Student: The target is an HTH hxlR-type domain-containing protein from Rhodobacterales.

Target sequence: MIQGSIERDICPIGLAADLIGDKWSLVILRDISILSRRNFNQLFKQNLEGISSGTLAKRLKRLMDIGLLTVSKDQAHSQKKLYCLTESAIQFIPIIFNLAHWADVHHHPSQIFIKPIEAYLGDDKGLIDNFLNGLRQIHLEHKPLAEVDEIFLELAS

Starting binder: GLSEEEIDAIVEAEAKEVAKQAKKARKAEDLEAVQAKLLTVISLVERGSKKAAKLLFPLVRLKASIQNELLDKIDEETGEGEIGIKLEKAALQ

The predicted pose of the binder on its target:
Amino acid sequence: MIQGSIERDICPIGLAADLIGDKWSLVILRDISILSRRNFNQLFKQNLEGISSGTLAKRLKRLMDIGLLTVSKDQAHSQKKLYCLTESAIQFIPIIFNLAHWADVHHHPSQIFIKPIEAYLGDDKGLIDNFLNGLRQIHLEHKPLAEVDEIFLELAS
Amino acid sequence: GLSEEEIDAIVEAEAKEVAKQAKKARKAEDLEAVQAKLLTVISLVERGSKKAAKLLFPLVRLKASIQNELLDKIDEETGEGEIGIKLEKAALQ
Repeated sequence: MIQGSIERDICPIGLAADLIGDKWSLVILRDISILSRRNFNQLFKQNLEGISSGTLAKRLKRLMDIGLLTVSKDQAHSQKKLYCLTESAIQFIPIIFNLAHWADVHHHPSQIFIKPIEAYLGDDKGLIDNFLNGLRQIHLEHKPLAEVDEIFLELAS
Repeated sequence: GLSEEEIDAIVEAEAKEVAKQAKKARKAEDLEAVQAKLLTVISLVERGSKKAAKLLFPLVRLKASIQNELLDKIDEETGEGEIGIKLEKAALQ
């Protein structure tokens, strides 16, 4: 807090809107976290909403600039960037589940997208925390996706 | 219809098989197999299995992972991986 000056009061909801309130930031974070899309072509060619390559590149740069993504080298292809969620981005993922729940309750999303995540839209915090810990192993500890998904499947059973 | 015990046995068998597929090298046949398992699990969810419901998310993630690997292979074979790198670099300039 600054004393003796006019500080711009920063509403936390307004700040969040400025940072991640556009359509593309949300669907990129969805695709990276839920669908494990990690390189440019995976994000571009498989985006459900039809993102352009120029928009995707600009949003990826912006998400890195605000500390939600980092880049590592793909072990198989040293020229390809592998996008990684930061801890800040991982902590945002439950909000994406809440958005899906809100949309399901008040609007008419296609149920083929709701059914697979339905268990994550309720109050089972243990299930959500397990998913977030899996994301940490993949994105922060750089463990192979197949290894983490196997462990996750065992915990889900 | 199936009893709850019979449904649970099917779900446990599918969970074990999905875990095994998560370890394997990924091919187009694996995508079809995972899709068939997803449809089976959806049917069990529609019959009320809460255990089956917990498998839906992991199966969707497994399907997406196989799709990602197949896309990378196709991009490498067609040269479209190089195009994607160039598009990304150009837009970030």

Tutor: All structures and binding effects here are predictions rather than measurements, and they may be mistaken.

Student: Where does the E88I variant land relative to the starting sequence?

Tutor: Far below it, in the predictions. E88, in the binder's fourth helix, lies against target F40, K81 and Y83 and hydrogen-bonds to Y83. Isoleucine cannot make that bond, which may matter, but the variant has no reliable placement from which to read new contacts.

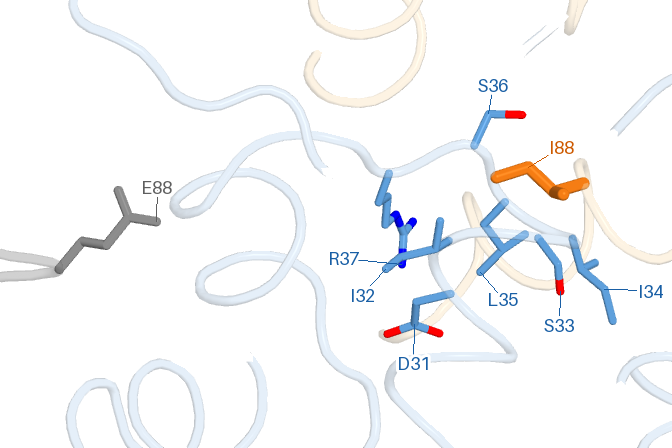
E88I overlaid on the parent's pose near target D31 to R37, with the old side chain gray, the new one orange and target residues blue. Dashes in these pictures mark polar contacts in a single prediction; some don't hold up in repeat predictions, and the text doesn't count them.

Student: How does K23R/K54R/S65R/Q67E fare against the target?

Tutor: It is predicted to fare better, and becomes the parent sequence. In the first helix, R23 gains a salt bridge to target E150. In the third, R65 rests on target L145 and A146, and E67 pairs with target R37, where the old residues only brushed the surface. R54, like the lysine, just grazes target A156. Complementary charges plausibly help, though no single replacement can be credited.

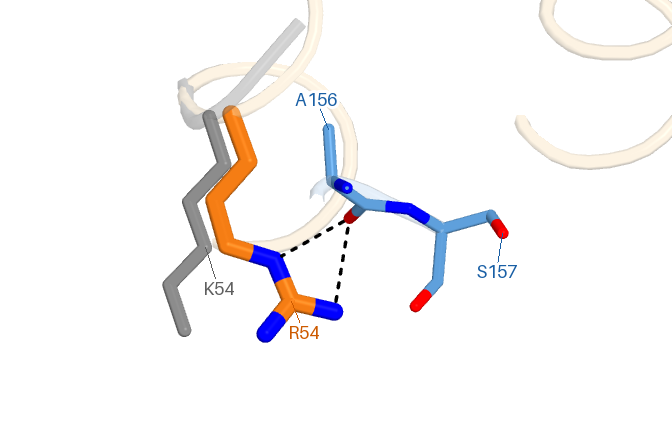
K54R beside target A156 and S157.

Student: How does R61H change binding?

Tutor: It erodes predicted binding. Binder R61, in the third helix, hydrogen-bonds to target S36 and the backbone of S33 and I34, lies against F131 and F152, and forms a salt bridge with D149. Histidine hydrogen-bonds to S36 and D149 and keeps F152, but loses the backbone bonds and F131. It is probably too short to span the site.

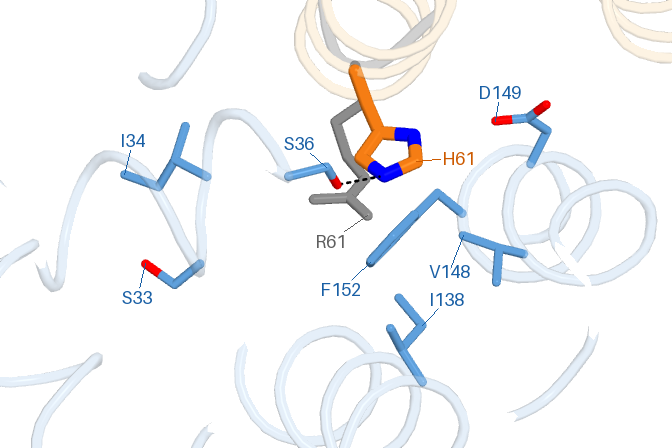
R61H among target S33, I34, S36, D149 and F152.

Student: Is R61K likely to strengthen binding?

Tutor: No, it probably weakens it. Lysine keeps target D149 and F131 but gives up the hydrogen bonds and F152. Charge alone seems insufficient: arginine's broad guanidinium group can serve several partners at once.

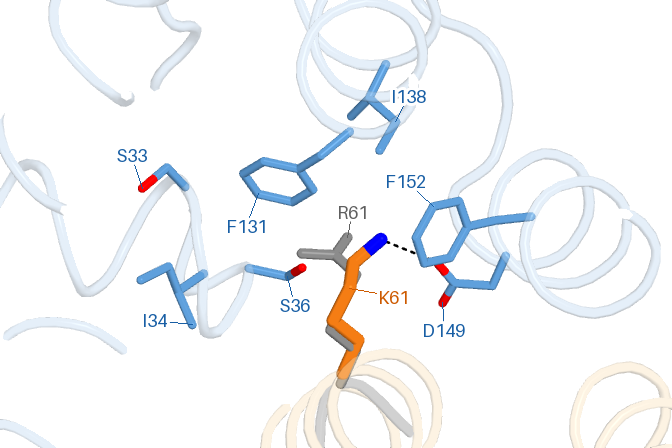
R61K among target S33, I34, S36, F131 and D149.

Student: Where does A19F/R61K/E67R/E88A land relative to the parent sequence?

Tutor: It is computed to land far below, with the binder displaced. K61 leaves arginine's site for the backbone of target K45. R67 loses the pairing with target R37, whose charge it now shares, and A88 loses target F40 and Y83. F19 finds no lasting contact where alanine grazed target L153.

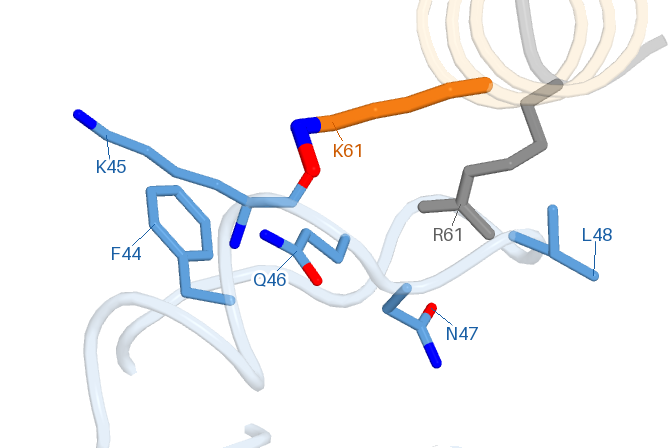
R61K near target K45 and Q46, with the parent overlaid on the variant's pose.

Student: How does R54E/L55M/R61K/L92V compare with the parent sequence?

Tutor: It fares worse in the predictions. M55 picks up target L155, but E54 makes no stable contact and K61 retains only the salt bridge to target D149. In the fourth helix, L92 rests on target A57 and K61, whereas the shorter valine scarcely reaches A57.

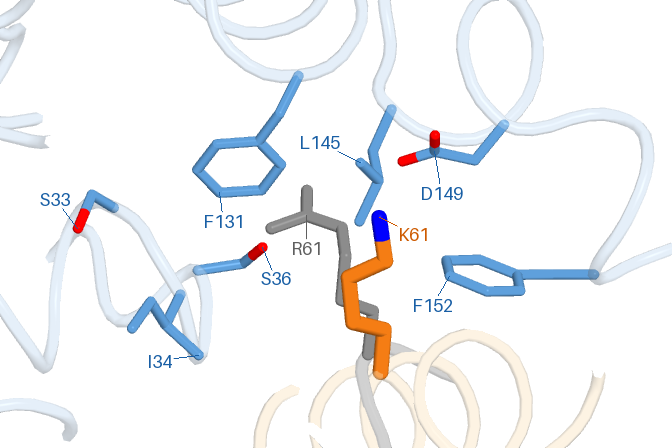
R61K with target S33, I34, S36, D149 and F152.

Student: What does V18A/E67M/D72E/E88M do to binding?

Tutor: It erodes modelled binding, and the binder sits differently. A18 meets target F152 instead of L153. The uncharged methionines lose the glutamates' links to target R37 and Y83. D72, in the third helix, hydrogen-bonds to target N39 and Q42, while the longer glutamate keeps only Q42.

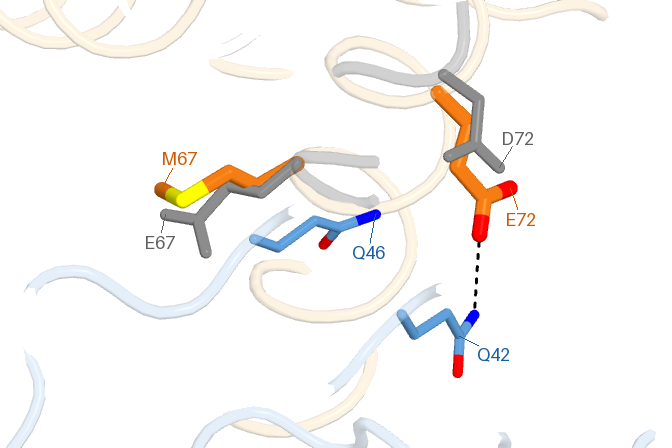
D72E and E67M near target Q42 and Q46, with the parent overlaid on the variant's pose.

Student: Is A64V/D72N/E80F/G84A likely to strengthen binding?

Tutor: No, it probably weakens it greatly. N72 keeps aspartate's hydrogen bonds, and A84 settles against target N41. But F80 merely lies against target N41 and K45, where binder E80 makes a backbone hydrogen bond and a salt bridge. V64 still touches target L35 but loses a backbone bond to R37, and binder N68 loses its bonds to target L35 and Q46. Extra bulk may be disturbing this polar patch.

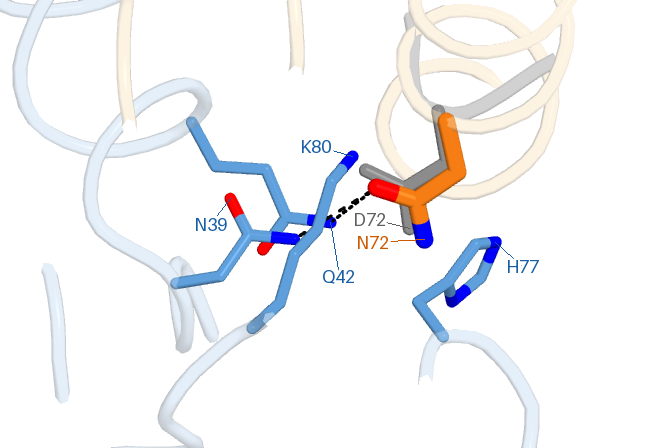
D72N with target N39, Q42, H77 and K80.

Student: Where does the D72W variant land?

Tutor: Far below the parent sequence, by prediction. Tryptophan trades target N39 and Q42 for H77 and K80. The binder shifts, and farther along the helix its F57 and V60 lose target I117 and P116, respectively. The large ring seems not to fit where a small polar group does.

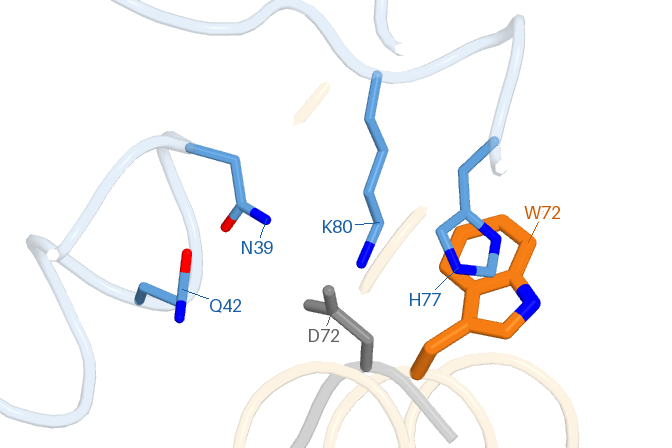
D72W with target N39, Q42, H77 and K80.

Student: Could you describe how L55M/R61K/N68D/E76V fares?

Tutor: It is expected to fare much worse. Binder N68 hydrogen-bonds to target R37, Q46 and the backbone of L35 and S36. Aspartate forms a salt bridge with R37 but loses that network, plausibly because its side chain cannot donate hydrogen bonds. K61 keeps arginine's hydrogen bonds here, yet loses target D149 and F131. M55 only skims the target, and V76 loses a faint contact with target H77.

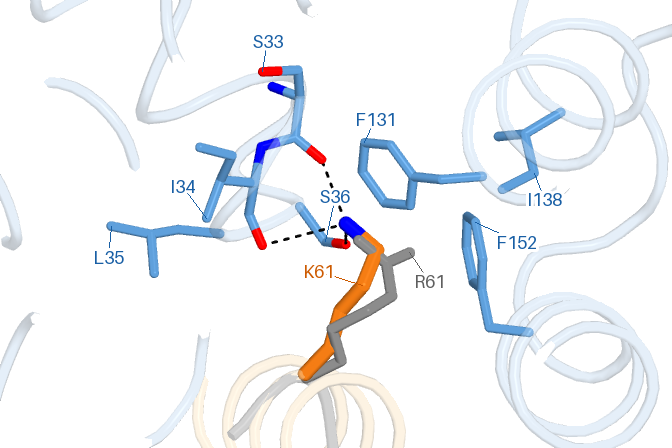
R61K with target S33, I34, S36, F131 and F152.

Student: How does V45A affect binding?

Tutor: It greatly boosts predicted binding, and this variant becomes the parent sequence. Neither valine nor alanine, in the binder's second helix, makes a steady contact with the target. Elsewhere, binder R54 gains target L127 and a backbone hydrogen bond to Y120, and binder L55 gains target L153, while A64 loses its bond to target R37. A smaller side chain may let the helices settle differently, but the contacts do not establish the cause.

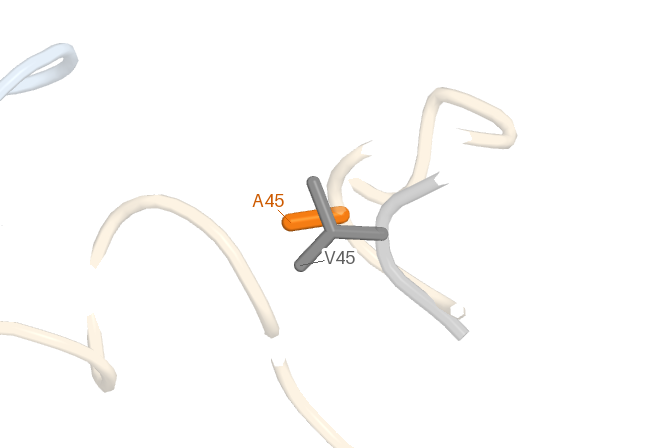
V45A, with no target residue close enough to be drawn.

Student: Is R54M/L59N/D72K/E88R likely to strengthen binding?

Tutor: No, it probably weakens it severely, and no dependable bound arrangement emerges. In the parent sequence, R54 engages target Y120, L127 and A156, and L59 lies on target L153, a poor partner for polar asparagine. K72 puts a positive charge where aspartate pairs with target K80, and R88 replaces the glutamate bonded to target Y83. Any of these could contribute.

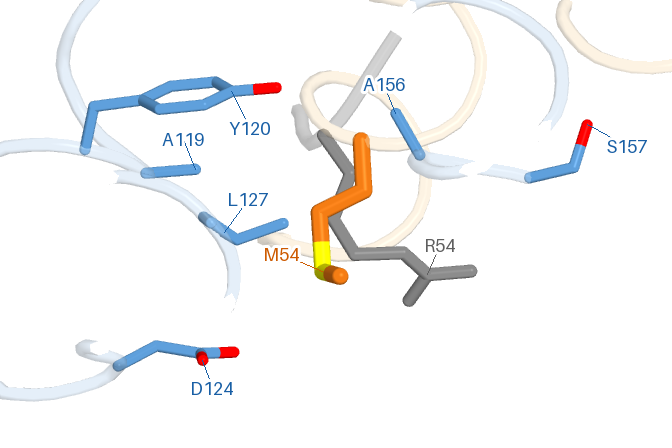
R54M overlaid on the parent's pose near target Y120, D124, L127 and A156.

Student: Where does E46R/F57H/E80H/E88R land relative to the parent sequence?

Tutor: Far below it, as modelled. Binder F57, in the third helix, nestles among target I34, F97, I117, Y120, F131 and F152. Histidine adds hydrogen bonds but loses F97, I117 and F152, suggesting that this hydrophobic pocket prefers a nonpolar ring. H80 and R88 lose the glutamates' contacts, and R46 drifts from target K115, perhaps repelled by its charge.

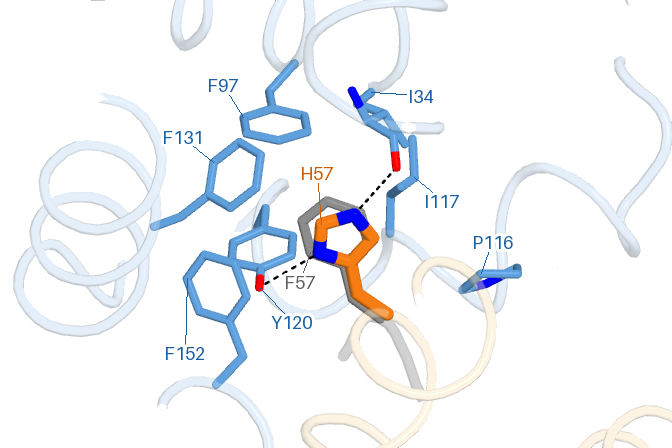
F57H among target I34, F97, I117, Y120, F131 and F152.

Student: How does A53V/R54K/L62K/A91S fare?

Tutor: Much worse, according to the predictions. K54 loses target Y120 and L127 and only brushes A156. V53 and K62 remain marginal, like the residues they replace, while S91 moves closer to target A57. Binder R23, L55 and P58 also lose contacts. Arginine may now matter at position 54, but this variant does not isolate it.

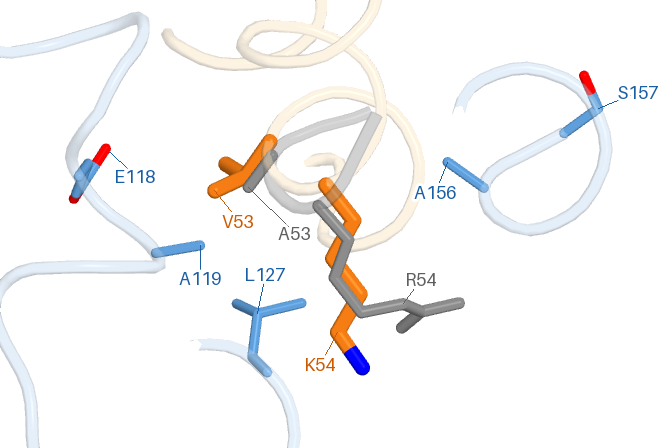
R54K and A53V near target E118, A119, L127 and A156.

Student: How does R23K/E46V/L56F/D75N change binding?

Tutor: It sharply erodes computed binding. K23 keeps the salt bridge to target E150, V46 still touches target K115, and F56 adds target I117 to leucine's contact with P116. However, neutral N75 loses aspartate's hydrogen bond to target N41 and salt bridge to K45. The binder also shifts, pulling its R54 away from target Y120 and L127.

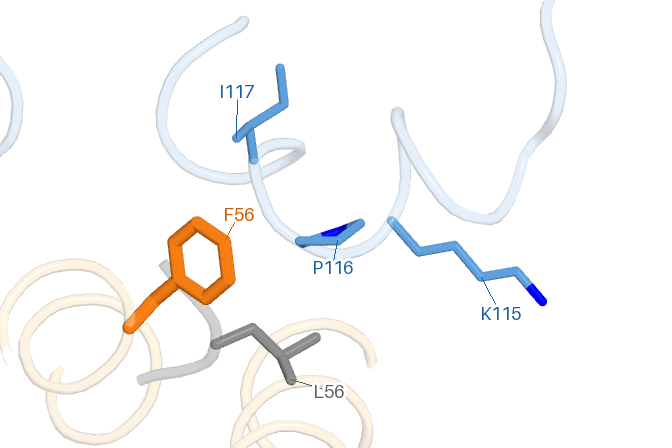
L56F beside target K115, P116 and I117.

Student: Which design comes out best overall?

Tutor: The one carrying K23R/V45A/K54R/S65R/Q67E, which is predicted to bind far better than the start, with a confidently modelled interface.

Its sequence is: GLSEEEIDAIVEAEAKEVAKQARKARKAEDLEAVQAKLLTVISLAERGSKKAARLLFPLVRLKARIENELLDKIDEETGEGEIGIKLEKAALQ

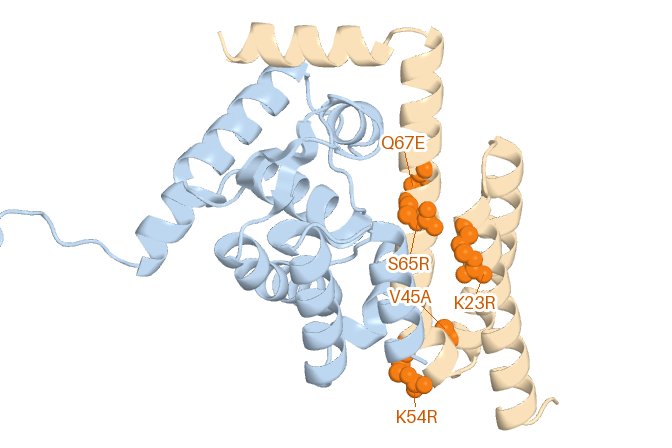
The final complex, with the target pale blue, the binder pale orange and side chains that differ from the start as orange spheres.

Student: What does this target want from a binder?

Tutor: The predictions favor an interface carried mainly by the binder's third helix. Single replacements give the clearest evidence: arginine at 61 for target D149 and the S33 and I34 backbone, a small polar residue at 72 for target N39 and Q42, and glutamate at 88 for target Y83. Alanine is favored over valine at 45, away from the interface.

Combined replacements suggest, less firmly, phenylalanine at 57 for the hydrophobic pocket, asparagine at 68 for the hydrogen-bond network, and arginines at 23, 54 and 65. They also favor acidic residues at 67, facing target R37, and at 75 and 80, facing target K45.

The changes to avoid, on these predictions, are lysine or histidine at 61, a bulky ring at 72, and stripping the charge from the acidic residues that face the target's basic and polar patch.